Side-chain changes at the interface between a minibinder and malate dehydrogenase

The target is malate dehydrogenase from Arcobacteraceae, possibly a single domain of it, with the sequence: MIKSICKATSQDKNVVVRFHDKVIRYEVDSSEMAQDVSNLINKKNVLELSEIWDTLFESINQYKKQIA

The starting design is a 93-residue minibinder: SLENLSNEEKAAFYTVALVMALAPKKEPFLMRVRVEDAKDPSKKTDYEFLYDPNNEDEFIDEQVKVLSEFVDLPDEDKKFILKKLLKEIKKQQ

Predicted structure:
């Protein structure tokens, strides 16, 4: 079972994203943008986020090694 | 640490990056952000900044302030992560 990390809705020009302890409300330029952003947030789940982060971890780890 | 980010912390980074990636590229606009406690909406922090697609570095610094509500990392680490994530999202467009 894939767990939801957060849930997004659009309300007029607002993207409302509900996390466990907090809610973010982004007032953006148009209701169309708000809907597009909220749809993409909901479309990305734990597995898709993990794939993006796996790609980024190599870059992040190299950055940390060079600074250390 | 970067390898110990929770899925919610990662999702917060992703939320911010998606807003930046999908923002209109022609005209700056005033973006308002509110972060509320999920159980007590009176516990809230408001942000207001001008999103300018031609000046992403200043916008990223403002977004790091929003990310600090979710992620306890040095500002430079948050900035690095956000920049990299934004670049990856834009490549998919």
């Amino acid at each position: 079972m894939i767990k939801s990390i957060c849930k997004a809705t659009s309300q007029d020009k607002n993207v409302v994203v509900r996390f466990h302890d907090k809610v973010i409300r982004y007032e953006v330029d148009s209701s169309e943008m708000a809907q597009d952003v909220s749809n993409l947030i909901n479309k990305k789940n734990v597995l898709e986020l993990s794939e993006i982060w796996d790609t980024l971890f190599e870059s992040i780890n190299q950055y940390k090694k060079q600074i250390a | 640490s970067l390898e110990n980010l929770s899925n919610e912390e990662k999702a917060a980074f992703y939320t911010v990056a998606l807003v930046m990636a999908l923002a209109p590229k022609k005209e700056p606009f005033l973006m308002r952000v509110r972060v509320e406690d999920a159980k007590d909406p009176s516990k809230k922090t408001d942000y207001e900044f001008l999103y300018d697609p031609n000046n992403e570095d200043e916008f990223i610094d403002e977004q790091v302030k929003v990310l600090s509500e979710f992620v306890d990392l040095p500002d430079e680490d948050k900035k690095f992560i956000l920049k990299k994530l934004l670049k990856e999202i834009k490549k998919q467009q």

The site combines a strand with a largely hydrophobic helical surface. The binder's first strand pairs with the backbone of target V23, R25 and E27. Its first helix lies against target I5, F19, Y26, L40, I41 and W53, its second reaches target F19, I24 and Y26, and its third meets target W53, L56, I60 and Y63.

All structures and binding effects described here come from computational prediction, not from experiment. Each trial introduces mutations into the running best, initially the starting design, and these are carried forward only if the prediction improves.

Trial 1 introduces L18Q, V19R and E69R, and is predicted to weaken binding greatly. Binder L18 originally rests on target L40 and I41, V19 on target Y26, and E69 only grazes target K22. The variant cannot be placed reliably, so its contacts are unknown. Burying long polar or charged side chains is a plausible cause, although the three effects cannot be separated.

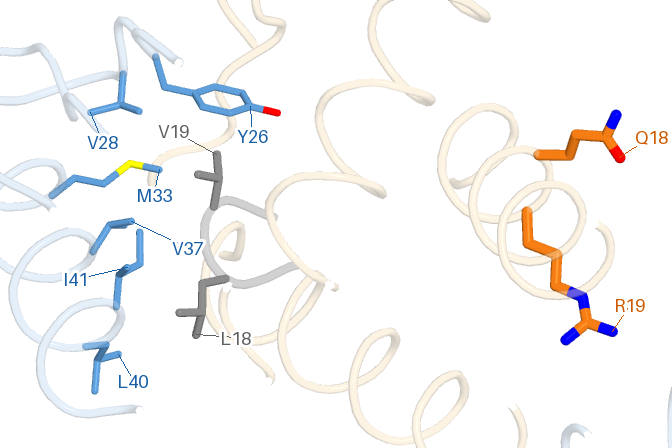
L18Q and V19R are laid onto the earlier pose near target Y26, L40 and I41, with old side chains gray, new ones orange and target residues blue. The close-ups each come from a single predicted structure, whose polar contacts are dashed; the text counts only contacts that most of the models share.

Trial 2 combines N7D, K26N and L30I, leaving predicted affinity about the same. Binder residue 7 touches target I5 as either asparagine or aspartate, while positions 26 and 30 have little or no contact before or after. These conservative mutations probably alter little that the target senses, and none is kept.

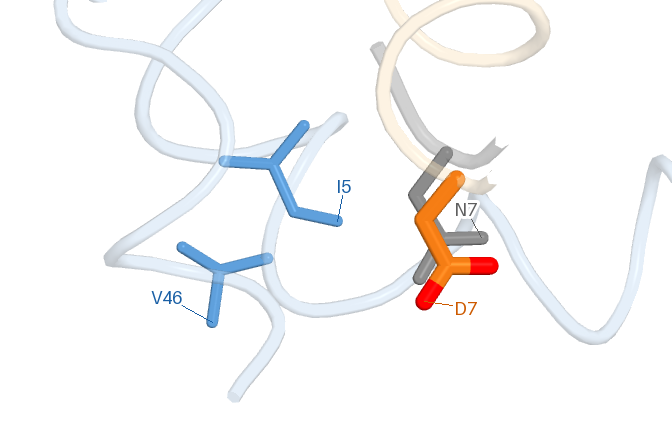
N7D is shown beside target I5 and V46.

In trial 3, K10F and K84E make no appreciable difference to predicted binding. Binder K10 lies along target W53 and F57, whereas the phenylalanine meets target L49, I52 and W53. Binder residue 84 only skims target L56 and S59 with either charge. The ring seems suited to its hydrophobic surroundings, but the pair brings no net gain and is dropped.

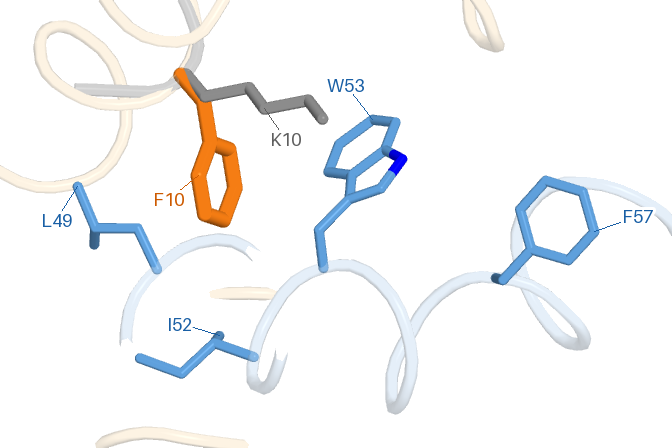
K10F is shown among target L49, I52, W53 and F57.

Trial 4, with S1T and E36R, is expected to bind about as well as the running best. Binder residue 1 makes no lasting contact. At position 36, arginine retains the backbone hydrogen bond to target V23 and adds packing there, but brings its positive charge near target R18. These effects may cancel, and the starting design stays.

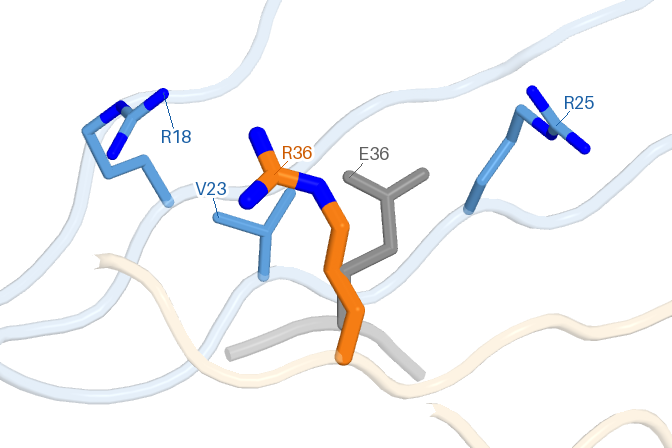
E36R is shown with target R18, V23 and R25.

Trial 5 makes E8L and P24N, and the modelled interface is neither better nor worse. Binder L8 still covers target F19 but cannot make the glutamate's hydrogen bond to the backbone of target H20. Binder N24 gives up the proline's contacts with target D29 and M33, while binder K25 forms a salt bridge to that aspartate, perhaps compensating. Neither mutation is retained.

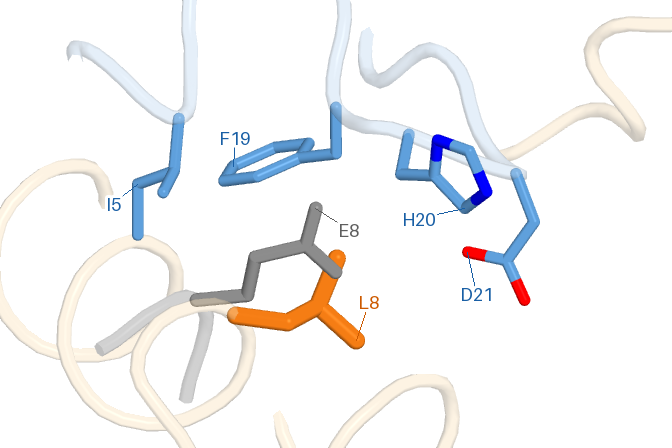
E8L is shown near target I5, F19, H20 and D21.

With F29M and R34Q in trial 6, predicted affinity is essentially unchanged. Binder F29 touches target V28, D29 and M33, of which methionine keeps only D29. Binder Q34 preserves the hydrogen bond to target R25, as is reasonable for a bond between backbones. Both positions appear tolerant, and the running best stands.

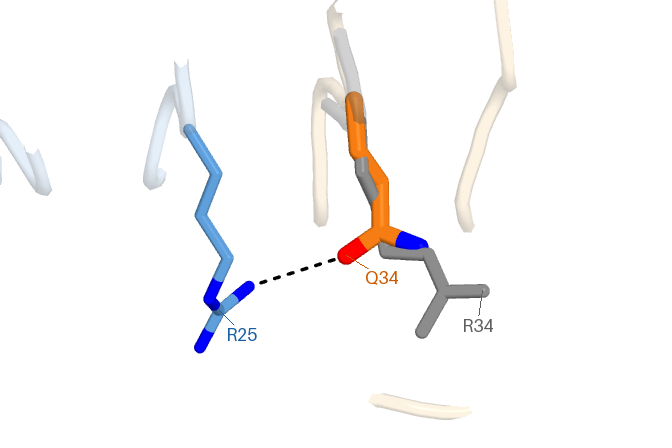
R34Q is shown opposite target R25.

Trial 7 pairs R32K with V66L and has little effect on predicted binding. Binder K32 maintains backbone pairing with target E27 but loses the arginine's salt bridge to it. At position 66, the longer leucine settles against target Y26, which valine scarcely reaches. The gain may offset the loss, and the pair is set aside.

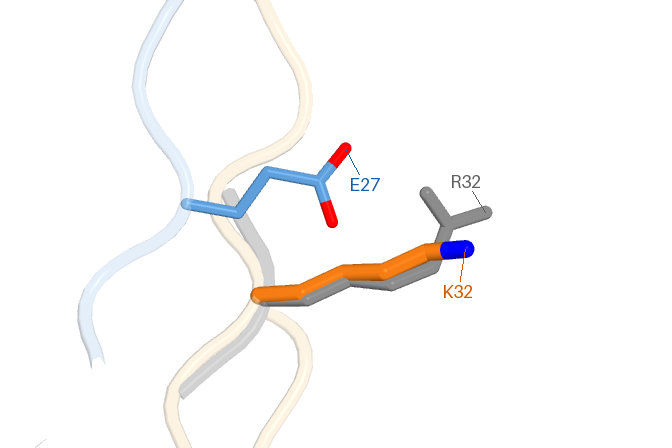
R32K is shown opposite target E27.

Trial 8 brings R34E, D77V and F80I, giving a design of similar predicted affinity. Reversing the charge at position 34 creates a salt bridge with target R25. However, binder I80 only brushes target I60 and Y63, where phenylalanine sat firmly, and residue 77 remains marginal. A new salt bridge thus need not improve a design that also loses packing, and these mutations are not adopted.

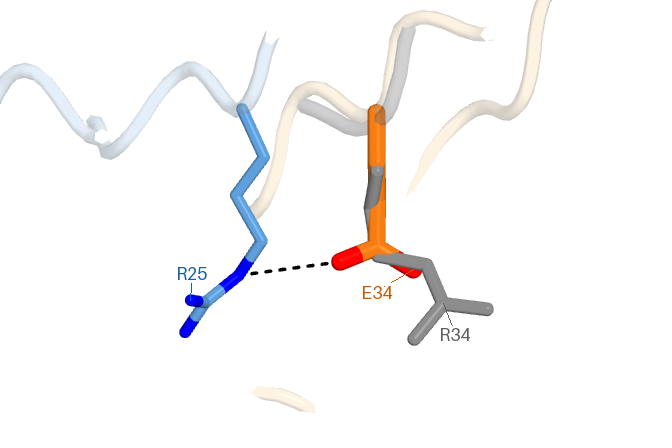
R34E is shown alongside target R25.

Trial 9 introduces L18T, V33A and F80L, and is predicted to strengthen binding. Binder T18 keeps target L40 and I41, L80 keeps target I60 and Y63, and A33 retains target Y26 while losing I24. Elsewhere, binder T15, V16 and I81 gain contacts with target V17, Y26 and L56, respectively, though some other contacts lapse. Smaller side chains may let the binder seat more closely, but no single mutation can be credited. This variant becomes the running best.

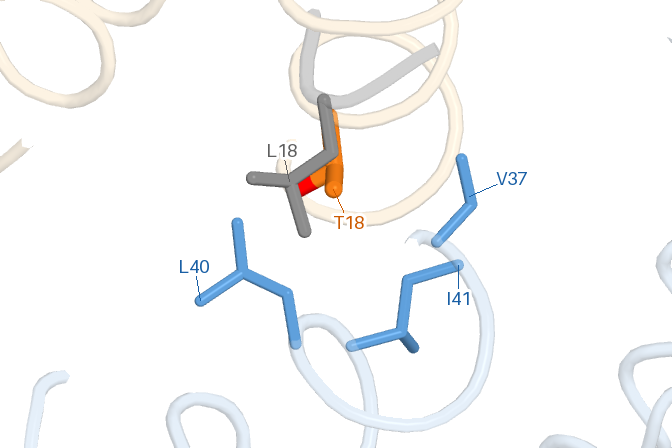
L18T is shown against target V37, L40 and I41.

In trial 10, K10D, A38I and Q93Y lower the predicted affinity. Binder D10 stays on target W53 and adds a hydrogen bond, I38 extends the alanine's contacts to target R18 and V23, and Y93 engages target L40 more fully than glutamine does. These gains do not explain the result, although stripping water from an aspartate near a hydrophobic surface could be costly. The mutations are discarded.

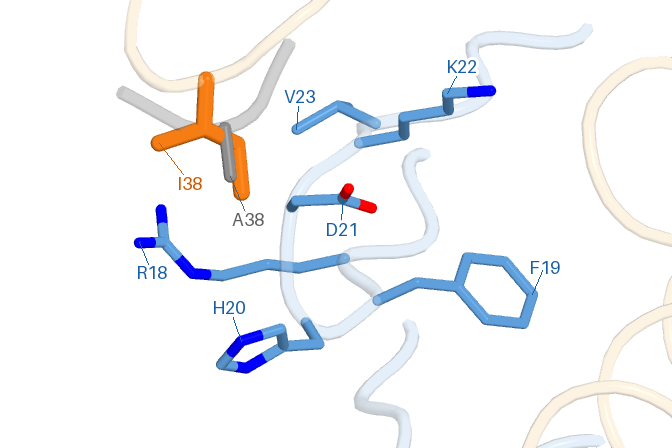
A38I is shown beside the target segment from R18 to V23.

Trial 11, carrying A38N and I81Y, is expected to be a weaker binder. Binder N38 adds hydrogen bonds to target R18 and the backbone of target H20. Binder I81, however, spans target W53, L56 and I60, and tyrosine retains only I60. The ring may fit poorly between the helices, or position 38 may need a small residue; neither change is kept.

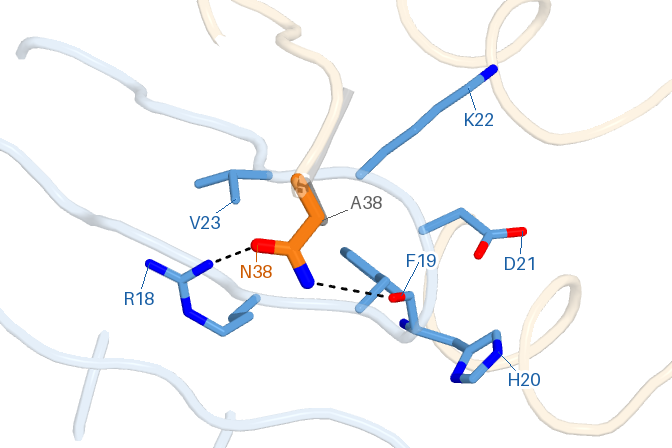
A38N is shown with target R18, H20, D21 and their neighbours.

Trial 12 combines N7D and K10F, and the modelled interface improves. Binder D7 reaches target V46 as well as I5. Where binder K10 touches only target W53, F10 nestles among target L49, I52, W53 and L56, plausibly burying more hydrophobic surface. Both mutations appeared in neutral trials earlier, so their benefit may depend on their pairing or on the changes from trial 9. Both join the running best.

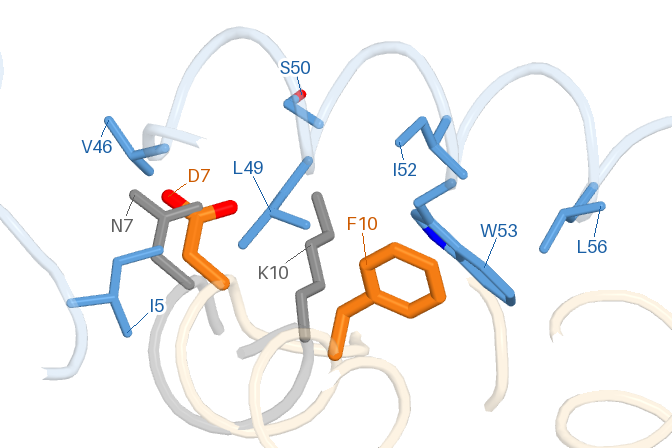
K10F and N7D are shown with target I5, V46, L49, I52, W53 and L56.

Trial 13 makes D61K and K84E, and predicted affinity is higher. Binder residue 61 has no persistent target contact in either form. Binder K84 hydrogen-bonds to target S59 and lies against target I60, whereas glutamate only grazes that helix. Binder T18 gains target V37, and binder P24 and F29 gain target D29. The mutated residues' own contacts do not account for the improvement, which may be indirect. Both mutations are carried forward.

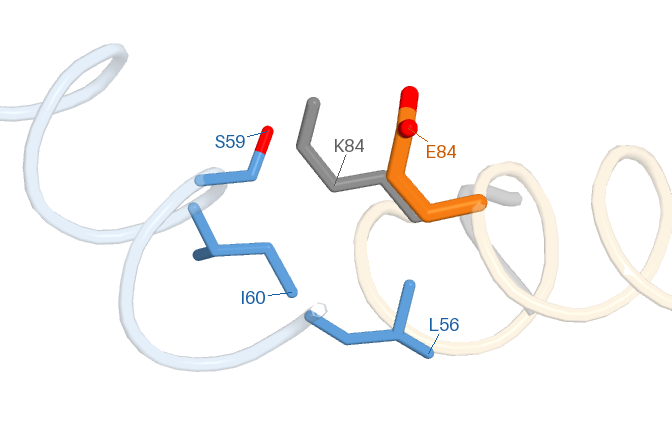
K84E is shown near target L56, S59 and I60.

With F70Q and E84Q in trial 14, the modelled interface deteriorates sharply. Binder F70 covers target F19, K22 and I24, but glutamine retains only I24. Binder Q84 actually makes closer contact with target L56 than glutamate does. Loss of the aromatic ring is therefore the likelier cause, though it is not tested alone, and the running best is unchanged.

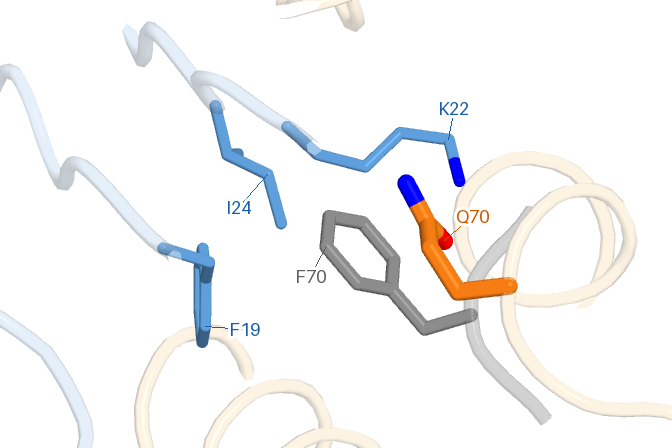
F70Q is shown against target F19, K22 and I24.

Trial 15 introduces R34M and L80M, and is predicted to weaken binding. Binder M34 keeps its backbone bond to target R25 and adds packing there, while M80 reaches target K64 in addition to I60 and Y63. Elsewhere, binder P24, F29 and V35 lose target D29, M33 and I24, respectively. The flexible methionines may gain local contact at the expense of overall fit, and they are not retained.

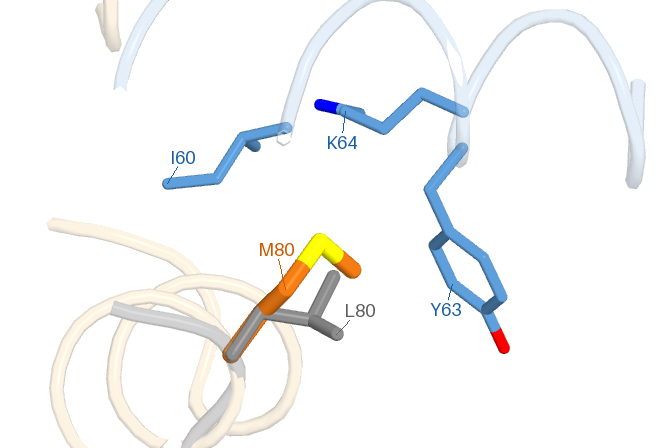
L80M is shown among target I60, Y63 and K64.

In trial 16, E3V and D77T give a lower predicted affinity. Binder residue 3 moves from target F57 to target W53, N61 and K64. Binder D77 forms a salt bridge with target K64 that neutral threonine cannot replace. Either that loss or the rearranged amino terminus could be responsible, and both mutations are dropped.

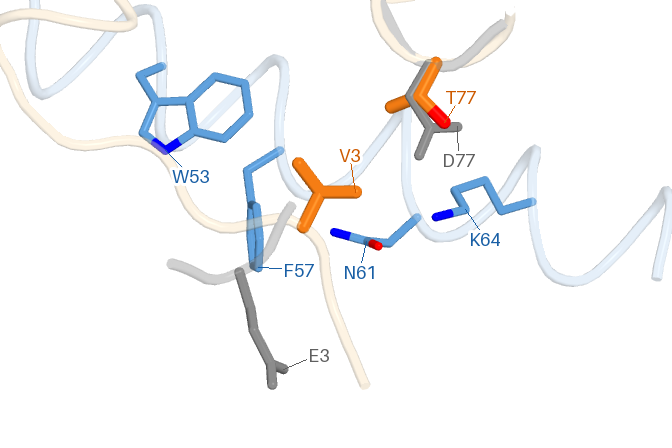
E3V and D77T are shown near target W53, F57, N61 and K64, with the old binder laid onto the new pose.

Trial 17, with L5Y and A11I, is expected to be a much weaker binder. In the running best, binder L5 touches target W53 and A11 sits against target I5. In the variant the binder shifts: Y5 meets target F19 and H20, and I11 has no stable partner. The larger side chains probably do not fit the original arrangement, and the variant is rejected.

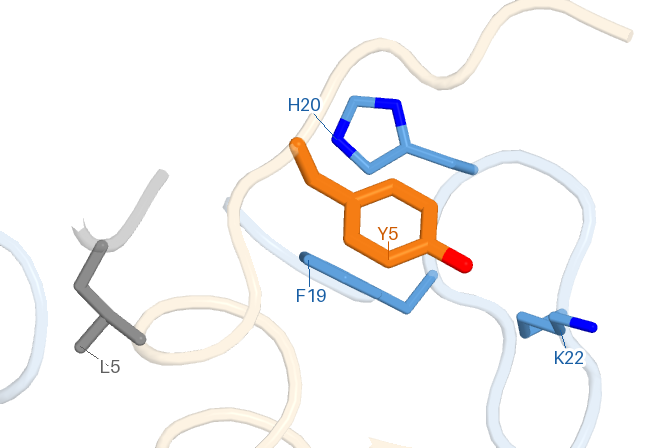
L5Y is shown near target F19, H20 and K22, with the old binder laid onto the new pose.

Trial 18 makes D7S and V16E, and predicted affinity falls steeply. The binder adopts a different pose, in which S7 lacks the aspartate's contacts with target I5 and V46, and residue 16 leaves target Y26 for target L49. A charge in place of a packed valine may make the original pose unfavourable, although the serine could also contribute. Neither mutation is kept.

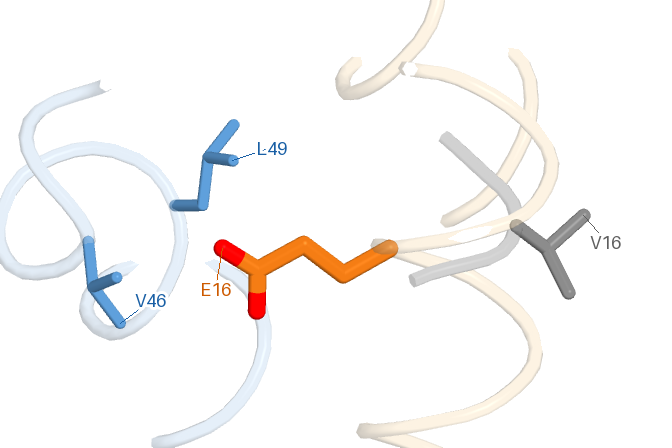
V16E is shown near target V46 and L49, with the old binder laid onto the new pose.

The overall best is the design from trial 13, which carries N7D, K10F, L18T, V33A, D61K, F80L and K84E. Its interface is modelled with confidence, and it is predicted to bind far more strongly than the starting design.

Its sequence is: SLENLSDEEFAAFYTVATVMALAPKKEPFLMRARVEDAKDPSKKTDYEFLYDPNNEDEFIKEQVKVLSEFVDLPDEDKKLILKELLKEIKKQQ

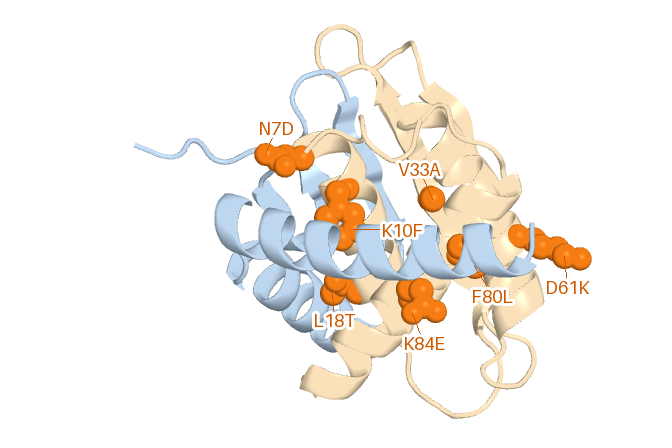
The final complex is shown with the target pale blue, the binder pale orange and side chains that differ from the start as orange spheres.

Against this target, the predictions favor a paired strand flanked by closely fitted hydrophobic side chains. Binder residues 32, 34, 36 and 38 form backbone hydrogen bonds with target E27, R25, V23 and D21, respectively. The first three accept other long polar side chains, while both variants that enlarge A38 fare worse. On the binder's first helix, the favored arrangement has aromatic F10 against target L49, I52, W53 and L56, with D7 beside target I5 and V46. It also has a small residue at binder position 11, compact T18 against target L40 and I41, and nonpolar V16 and V19 joining the strand's A33 around target Y26.

On the other helices, the predictions favor aromatic binder F70 over target F19, K22 and I24, and aliphatic binder L80, I81 and L85 along the target helix from W53 to Y63. Acidic binder D77 pairs with target K64, and K61 and E84 are favored together for reasons the contacts leave unclear. Because the mutations come in groups, each positional preference is an inference. Taken together, the predictions argue against charge at binder positions 16 and 19, extra bulk at 5, 11, 38 and 81, and loss of the ring at 70, and they give no reason to add a local contact at the cost of the surrounding fit.